How a small binder's predicted grip on the acetyltransferase YdaF changes, one step at a time

What is the target, and what is the binder? The target is the putative ribosomal N-acetyltransferase YdaF from Pseudovibrio, possibly just one domain of it. Enzymes of this family move an acetyl group from acetyl-CoA onto a protein. The binder is a minibinder of 64 residues.

Target sequence: MFPQLTTDRLVLREVQHGDLTSLCKHINNYKIAKMLSHVPFPYTREDGEWWVSHSIESPLSTQTAWVLDHLGEFLGVVSVLDTLGEEPFLGYWVAEPHWNQGFASEAVAEAIRYCFEQLQLKRLYSSALSENEASLRVLRKSGFKDYGIGTASPRARQGEELETTKLHLTKQEWEAEFLDIHLPNQ

Starting binder sequence: MTLDEVVLFLFSRVFGFFQGPAKEAKKIEKEARKEFEGLSLEEAKRKFKEILKRNGFSELVKFV

Backbone model:
């Protein structure tokens, strides 16, 4: 059964074939594609059809992809990869019209909670281009800590090799930061 | 694991946030399904690295 989640404003739900038009509309955006390693620009409908089917067919342990749904509107995706492996990996993107409204942080926080509380993972990993200050801010605010530097060659940037910042977060670190911080006021 | 499960497992590890280009992903999947038949998981991993390299995805080999 797909692990649907809810937050204050969002339903994090399974990808559906009906998402195709909204997906293609929003991800076909150079500001987004240039920050993601494997998103082509321009982004075609065929690209979207492939990914929607791939996401639906994938075993949850290899890929769990949540659509950010706000009152029926498609706002983006958060995914966790390889949850039975050594380096479970979280990634996300949010449609440009919905930037700077806290939706990314809200979705990422709930996905992390699911991974640590429901799946009992020991550690999560993520990364972003080092120049992607907005993404790094979201990840760091969610508890991720820098642990290294890597590289990526985003497809939308014609093979240019760019620095990435690698981040990770242990369950113990998450519990210490968010359980202590979010204890009810008495 | 079935052939389908091995293919989806390896694709998800390597192409998890890969949202295109669909033509390259479809080509690689077709090659994988043909070449993984009868292989153990460890043999399929080695073959997948070869497939990625010859299709211009050498940088993704580290995720296999």
């Amino acid at each position: 059964m797909f692990p649907q989640l809810t937050t204050d404003r969002l339903v994090l739900r399974e990808v559906q074939h009906g998402d195709l038009t909204s997906l293609c509309k929003h991800i076909n955006n150079y500001k987004i594609a240039k920050m993601l390693s494997h998103v082509p620009f321009p982004y075609t409908r065929e690209d979207g059809e492939w990914w929607v089917s791939h996401s639906i067919e994938s075993p949850l342990s290899t890929q769990t992809a949540w659509v950010l749904d706000h009152l029926g509107e498609f706002l983006g995706v958060v995914s966790v990869l390889d949850t039975l492996g050594e380096e479970p990996f979280l990634g996300y993107w949010v449609a440009e019209p919905h930037w700077n409204q806290g939706f990314a942080s809200e979705a990422v926080a709930e996905a992390i909670r699911y991974c640590f509380e429901q799946l009992q993972l020991k550690r999560l990993y993520s990364s972003a281009l080092s120049e992607n200050e907005a993404s790094l801010r979201v990840l760091r605010k969610s508890g991720f800590k820098d642990y290294g530097i890597g590289t990526a060659s985003p497809r939308a940037r014609q093979g240019e090799e760019l620095e990435t910042t690698k981040l990770h977060l242990t369950k113990q670190e998450w519990e210490a930061e968010f359980l202590d911080i979010h204890l009810p006021n008495q | 694991m079935t052939l389908d499960e091995v293919v989806l497992f390896l694709f998800s590890r390597v192409f998890g946030f890969f949202q295109g280009p669909a033509k390259e992903a479809k080509k690689i999947e077709k090659e994988a399904r043909k070449e993984f038949e009868g292989l153990s998981l460890e043999e399929a991993k080695r073959k997948f690295k070869e497939i990625l390299k010859r299709n211009g995805f050498s940088e993704l080999v580290k995720f296999v």

Where does the binder sit? It covers a patch built from several parts of the target. Helices supply Asp47, Trp50, Trp51, His54 and Glu57. Strands supply Gln63, Leu81 and Phe89. Loops supply His38, Val39, Pro40, Tyr43, Ser58, Pro59, Thr62 and Asp82, with Arg155 at the edge. The patch is therefore partly aromatic and greasy, partly polar, and acidic in places. The binder meets it mainly with its first helix and the loop that follows.

How is any of this known? Nothing here was measured in a laboratory: the structures and the effects of the mutations alike come from computer prediction. Each step changes the running best, which at first is the starting binder.

Would you be so kind as to tell me whether the variant carrying p.Phe9Met and p.Leu60Ala binds the target more tightly or more loosely than the running best does?

Prediction: More loosely, by a plain margin, so the running best stays as it is. In the running best, binder Phe9 on the first helix lies against target Thr62, and binder Leu60 on the last helix lies against target His38. The model finds no reliable placement for the variant. Both mutations trim hydrophobic bulk, which may weaken the contact, but the pair cannot be split into separate effects.

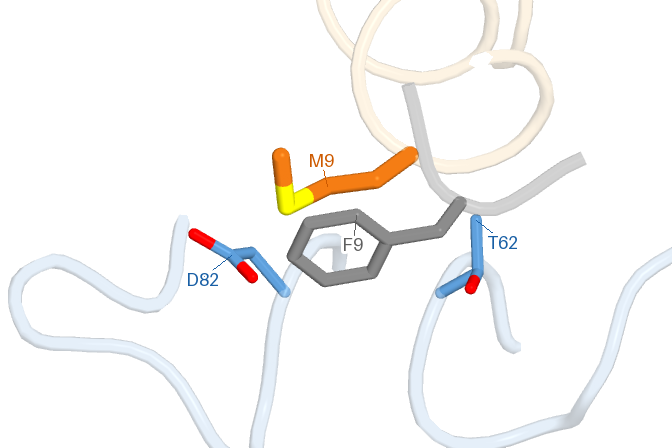
Close-up of p.Phe9Met with target Thr62 and Asp82; the old side chain is gray, the new one orange and the target's residues blue. Throughout, dashed lines are the polar contacts of just the one model drawn; the text counts only contacts that most of the models share.

Explain what p.Ser12Phe together with p.Pro21Asn does to the binding of the binder.

Prediction: It impairs binding severely, and neither mutation is kept. Binder Ser12, on the first helix, hydrogen-bonds to target Ser58 and Thr62, while binder Pro21, in the loop, rests on target Pro40. The variant has no dependable pose. Phenylalanine cannot make serine's side-chain hydrogen bonds, which may be part of the trouble, though the share owed to p.Pro21Asn is unknown.

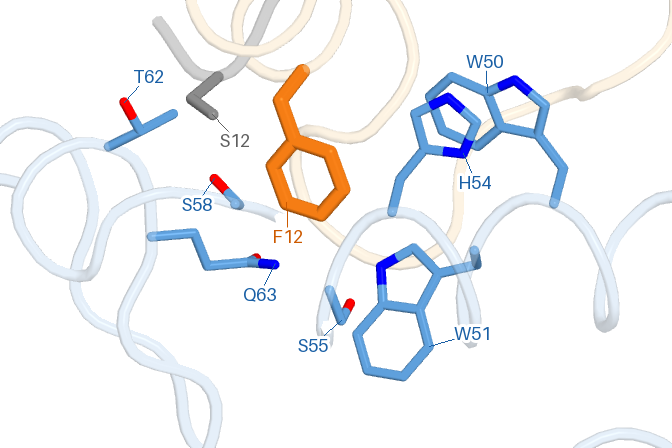
Close-up of p.Ser12Phe with target Trp50, Trp51, His54, Ser55, Ser58, Thr62 and Gln63.

I'm tempted to drop the pair p.Ser12Ala and p.Glu24Leu from the panel. Would that mean missing a better binder?

Prediction: No, drop it; binding declines sharply, and the running best stands. The old Ser12 hydrogen-bonds to target Ser58 and Thr62, and the old Glu24, in the loop, forms a salt bridge with target Arg155. Alanine and leucine can replace neither interaction, a likely reason for the loss. The model gives no trustworthy new contacts, and the two mutations remain tangled together.

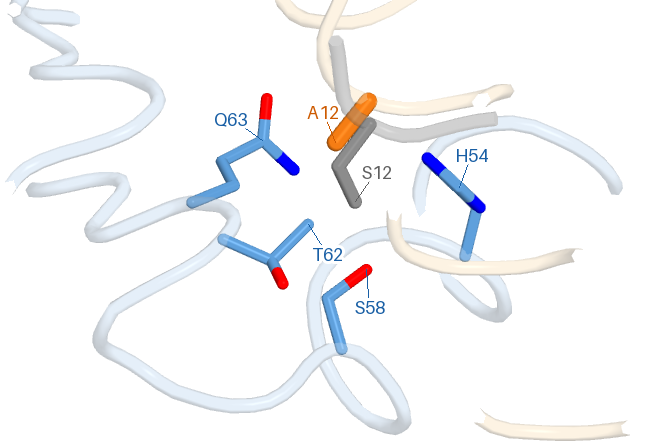
Close-up of p.Ser12Ala with target His54, Ser58, Thr62 and Gln63.

Would you kindly tell me whether the p.Ala22Val variant binds the target more tightly or more loosely than the running best?

Prediction: Far more loosely, so alanine stays at position 22. This loop residue touches target Glu46 and Trp50, and its backbone hydrogen-bonds to target Asp47. With valine, the model cannot settle on a pose. The extra bulk may be hard to fit in so close a spot, but without a reliable structure that is only a guess.

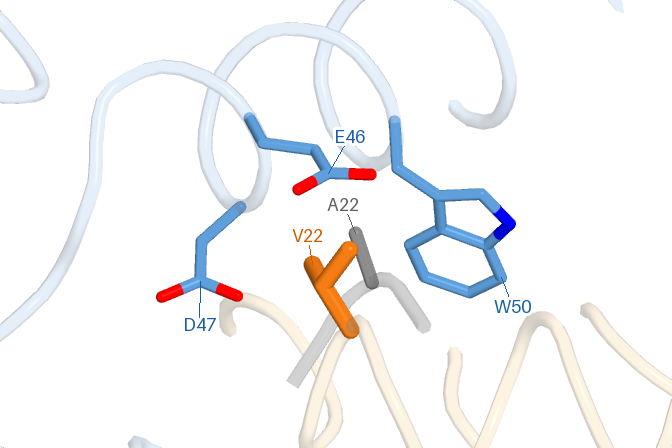
Close-up of p.Ala22Val with target Glu46, Asp47 and Trp50.

Explain what p.Gly16Glu does to the binding of the binder.

Prediction: It impairs binding by a plain margin, and glycine is retained. Gly16 sits where the first helix gives way to the loop, only grazing target Trp51, Gln63 and Leu81. The glutamate variant yields no pose worth trusting. A negative charge may be a poor choice in a region that also holds the target's acidic Asp82.

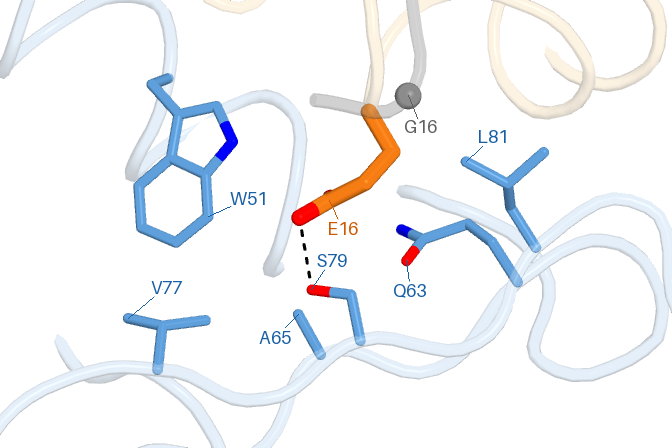
Close-up of p.Gly16Glu with target Trp51, Gln63, Ala65, Val77, Ser79 and Leu81.

I'm tempted to drop p.Ala22Pro from the panel. Would that mean missing a better binder?

Prediction: Yes, keep it; it binds plainly better, and Pro22 is carried forward in the new running best. The mutation gives up the contact with target Glu46 and the backbone hydrogen bond to Asp47, but Pro22 still lies against Trp50. Its neighbor Pro21 now meets Asp47 and Trp50, while binder Phe17 loses Ser79, Leu90 and Gly91. Proline's rigidity may help hold the loop in shape, something valine at this position would not offer.

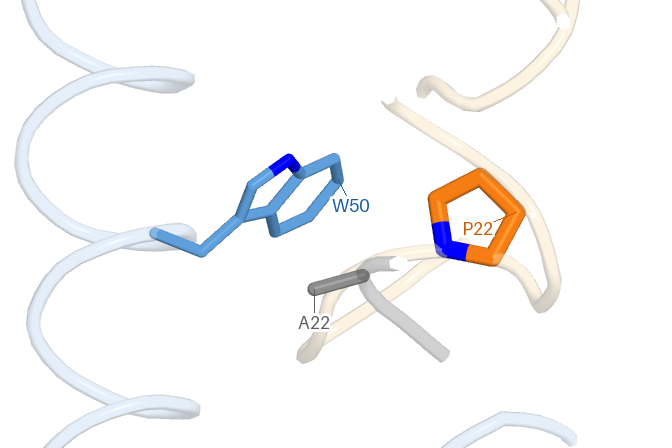
Close-up of p.Ala22Pro with target Trp50, the old binder laid onto the new pose.

Does the variant carrying p.Phe9Tyr and p.Gly16Arg bind the target more tightly or more loosely than the running best?

Prediction: More tightly, by a plain margin, and both mutations join Pro22 in the running best. Tyr9 keeps its predecessor's contact with target Thr62. Position 16 changes more: glycine only skims His54, Gln63 and Leu81, whereas Arg16 covers Leu81 and forms a salt bridge with Asp82. Elsewhere, binder Phe11 gains Trp50 and Phe17 gains His38, while Gln19 loses Ile27. The new charge pairing probably helps, but the two mutations were not tested apart.

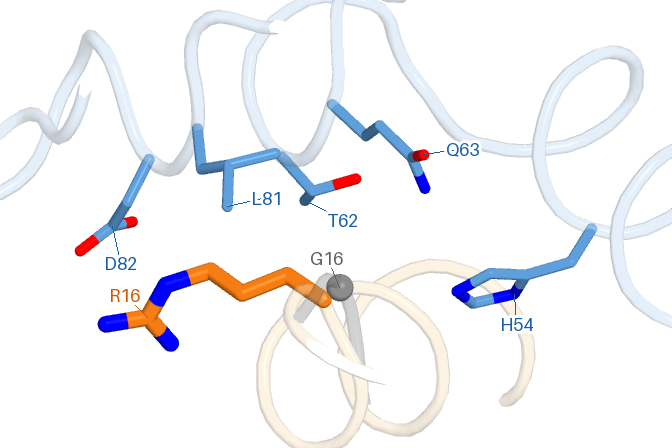
Close-up of p.Gly16Arg with target His54, Thr62, Gln63, Leu81 and Asp82.

Explain what p.Leu8Phe combined with p.Phe15Gln does to the binding of the binder.

Prediction: It impairs binding severely, and the running best is unchanged. Binder Leu8, early in the first helix, nestles against target Glu57 and Pro59, and the backbone of Phe15, near the helix's end, hydrogen-bonds to His54. The variant's pose is too uncertain to show what replaces these contacts. Both mutations alter side-chain size and shape, but this step alone cannot say which does the harm.

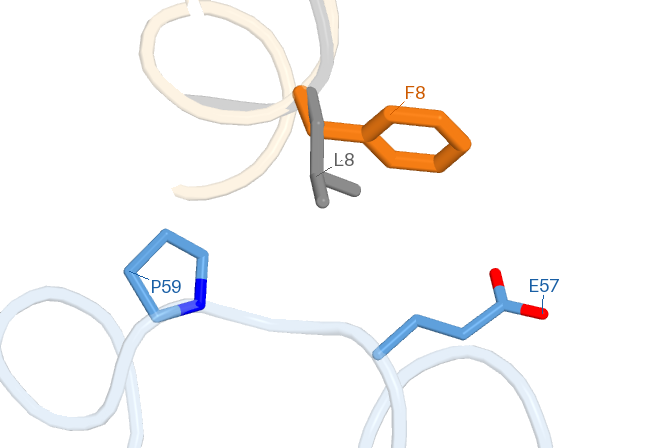
Close-up of p.Leu8Phe with target Glu57 and Pro59, the variant laid onto the earlier design's pose.

I'm tempted to drop p.Arg13Lys from the panel. Would that mean missing a better binder?

Prediction: No, drop it; binding falls sharply, and Arg13 stays. This helix residue lies on target Thr62 and forms a salt bridge with Asp82. Lys13 loses the salt bridge and only brushes Thr62. The whole pose shifts: Leu8 and Phe17 pick up contacts with His54, but Ser12 leaves Ser58 and Phe15's backbone loses its hydrogen bond to His54. Lysine is still positive, so charge alone seems not to be enough here.

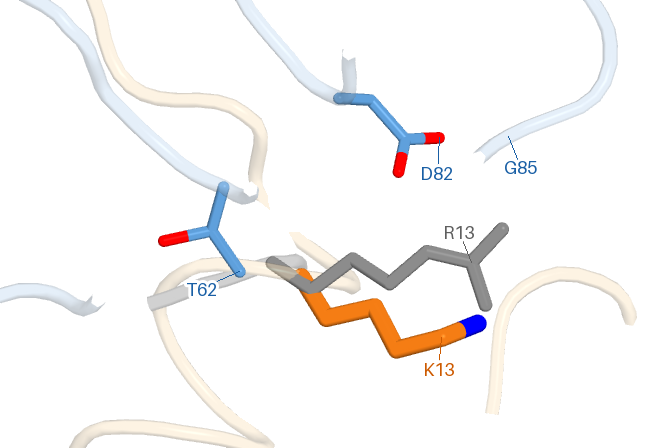
Close-up of p.Arg13Lys with target Thr62, Asp82 and Gly85.

Would the variant with p.Leu8Tyr and p.Arg13Lys bind the target more tightly or more loosely than the running best?

Prediction: Much more loosely, and neither mutation is adopted. Leu8 touches target Glu57 and Pro59; Arg13 serves Thr62 and Asp82. No firm pose emerges for the pair. The lysine is already predicted to be harmful by itself, so the result fits, but it leaves open what tyrosine contributes.

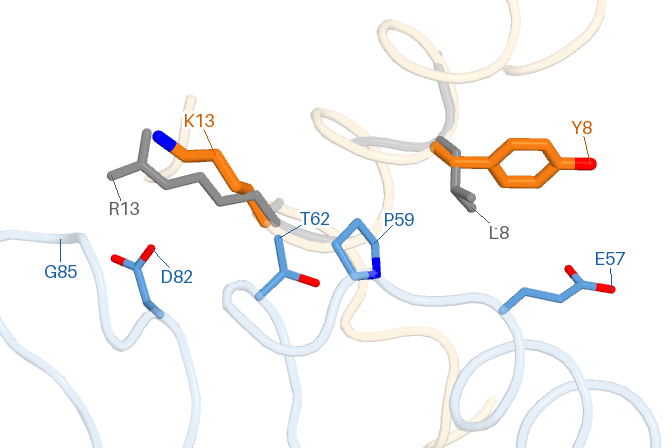
Close-up of p.Leu8Tyr and p.Arg13Lys with target Glu57, Pro59, Thr62, Asp82 and Gly85, the variant laid onto the earlier design's pose.

Explain what p.Leu8Phe, made by itself, does to the binding of the binder.

Prediction: It impairs binding severely, so leucine remains. Leu8 rests on target Glu57 and Pro59, and the model cannot place its replacement with confidence. Phenylalanine is also hydrophobic, so greasiness alone does not satisfy this position; its larger, flat ring may simply fit badly.

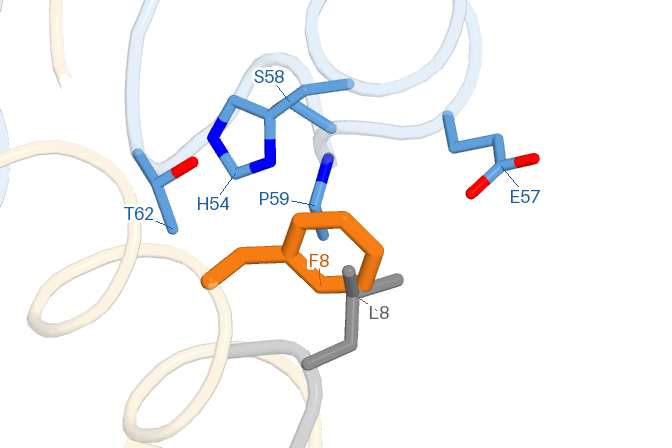
Close-up of p.Leu8Phe with target His54, Glu57, Ser58, Pro59 and Thr62.

I'm tempted to drop the pair p.Leu8Phe and p.Arg13Lys from the panel. Would that mean missing a better binder?

Prediction: No, drop it; binding is far weaker, and the running best holds. The pair disturbs Leu8's contacts with target Glu57 and Pro59 and Arg13's with Thr62 and Asp82, and no clear pose results. Each mutation is predicted to do great harm alone, and combining them brings no rescue.

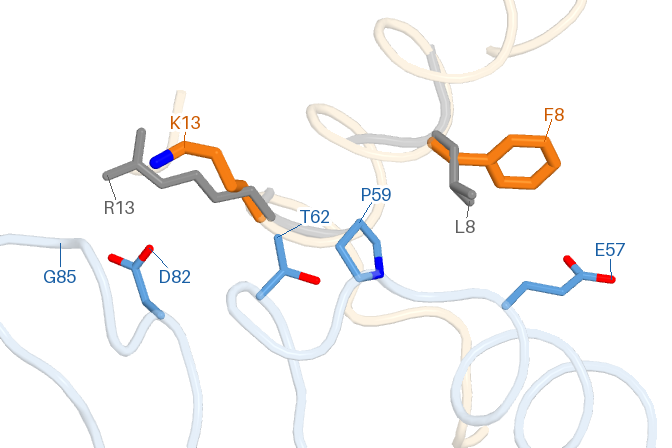
Close-up of p.Leu8Phe and p.Arg13Lys with target Glu57, Pro59, Thr62, Asp82 and Gly85, the variant laid onto the earlier design's pose.

Please tell me whether the p.Phe15Gln variant binds the target more tightly or more loosely than the running best does.

Prediction: Far more loosely, and Phe15 is kept. Its backbone hydrogen bond to target His54 disappears, and Gln15 instead hydrogen-bonds to Ser58. The binder shifts as well: Ser12 loses Ser58 and Arg13 loses its packing against Thr62, although Lys26 gains a salt bridge with Glu46. One new polar bond evidently does not make up for the loss of the aromatic side chain and the old arrangement.

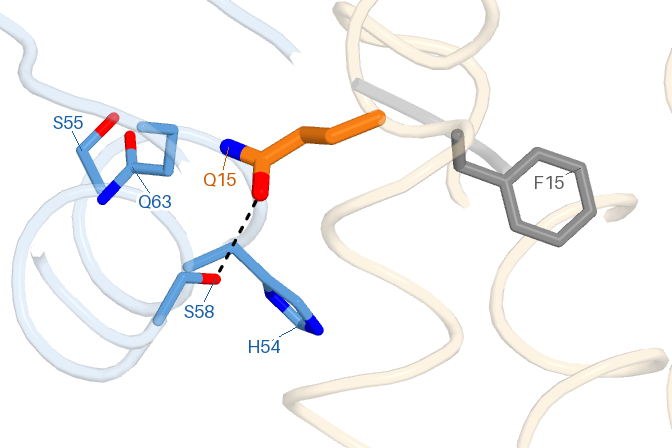
Close-up of p.Phe15Gln with target His54, Ser55, Ser58 and Gln63.

Explain what p.Leu8Phe with p.Glu37Lys does to the binding of the binder.

Prediction: It impairs binding severely, and both mutations are left out. Leu8 again gives up its place beside target Glu57 and Pro59, while Glu37, in a loop, has no lasting contact with the target to lose. The pose is unreliable. Since p.Leu8Phe alone is predicted to be just as damaging in kind, it may account for much of this, but p.Glu37Lys is never isolated.

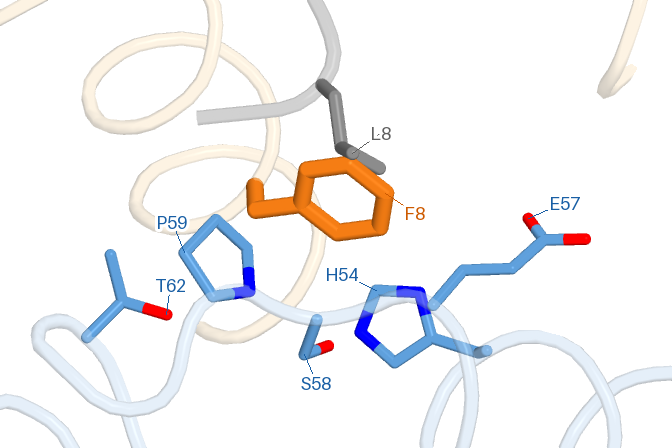
Close-up of p.Leu8Phe with target His54, Glu57, Ser58, Pro59 and Thr62.

I'm tempted to drop p.Lys30Glu from the panel. Would that mean missing a better binder?

Prediction: No, it binds about the same, and the running best keeps its lysine. Residue 30 lies on the binder's second helix and has no steady contact with the target either before or after the mutation. Even a reversal of charge matters little here, presumably because the side chain is away from the interface.

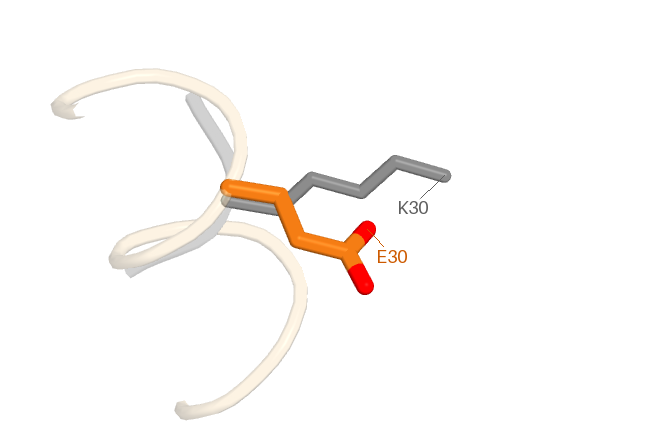
Close-up of p.Lys30Glu, with no target residue close enough to be drawn.

Does the variant with p.Arg13Lys and p.Phe15Gln bind the target more tightly or more loosely than the running best?

Prediction: Much more loosely, and neither mutation is taken up. Arg13's salt bridge with target Asp82 and Phe15's backbone hydrogen bond to His54 are both at stake, and the model offers no solid pose to replace them. Both mutations are predicted to be very harmful singly, so the joint result is in keeping with that.

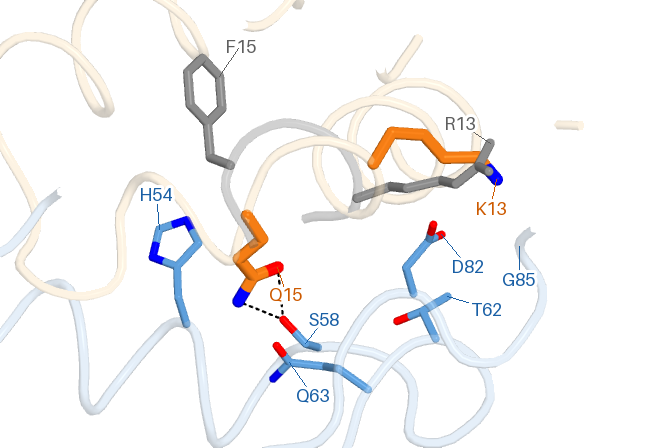
Close-up of p.Arg13Lys and p.Phe15Gln with target His54, Ser58, Thr62, Gln63, Asp82 and Gly85.

Explain what p.Arg13Ala does to the binding of the binder.

Prediction: It impairs binding severely, and Arg13 stays. Alanine loses the salt bridge with target Asp82 and hardly reaches Thr62. Phe11 also leaves Trp50, and Phe17 leaves His38. New backbone hydrogen bonds, from Phe18 to Trp51 and from Pro21 to Arg155, do not compensate. Alanine has neither the charge nor the length to stand in for arginine.

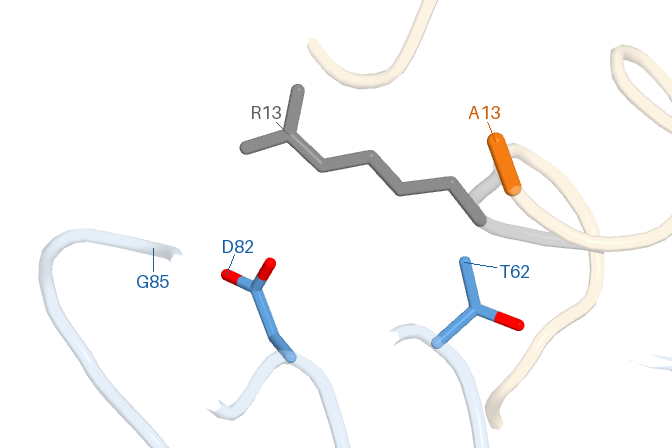
Close-up of p.Arg13Ala with target Thr62, Asp82 and Gly85.

Which design is the overall best? It is the one carrying p.Phe9Tyr, p.Gly16Arg and p.Ala22Pro, predicted to bind far better than the starting binder, with a confidently modelled interface.

Final binder sequence: MTLDEVVLYLFSRVFRFFQGPPKEAKKIEKEARKEFEGLSLEEAKRKFKEILKRNGFSELVKFV

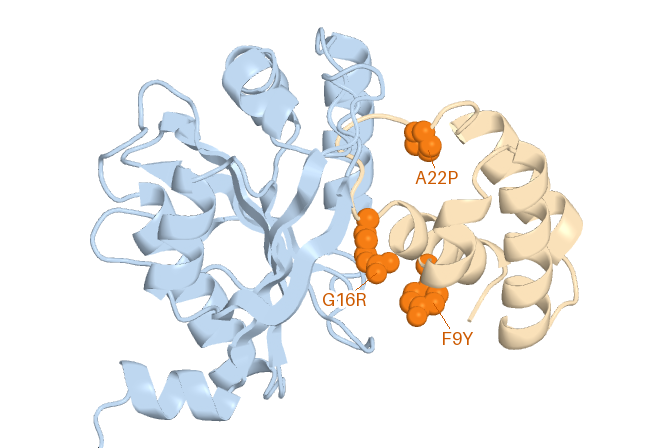
The whole final complex, target pale blue and binder pale orange, with the side chains that differ from the start as orange spheres.

What does this target want from a binder? The predictions favor a first helix that keeps leucine at position 8, against target Glu57 and Pro59; phenylalanine there is predicted to be costly even alone. They favor arginine at 13, facing Thr62 and Asp82, since neither lysine nor alanine will do. They favor phenylalanine at 15 over glutamine. Serine at 12 looks valuable for its hydrogen bonding, though its replacements were only tried alongside other mutations.

And in the loop? Position 22 favors proline beside Trp50, over both alanine and valine. Position 16 appears to suit a positive side chain near Asp82 and to reject a negative one, although the arginine arrived together with Tyr9, so the credit is shared. Binder Phe17, Phe18 and Gln19 also line the modelled interface, around His38, Trp50 and Tyr43, but were never mutated. Position 30, away from the contact, is free to vary at least between lysine and glutamate.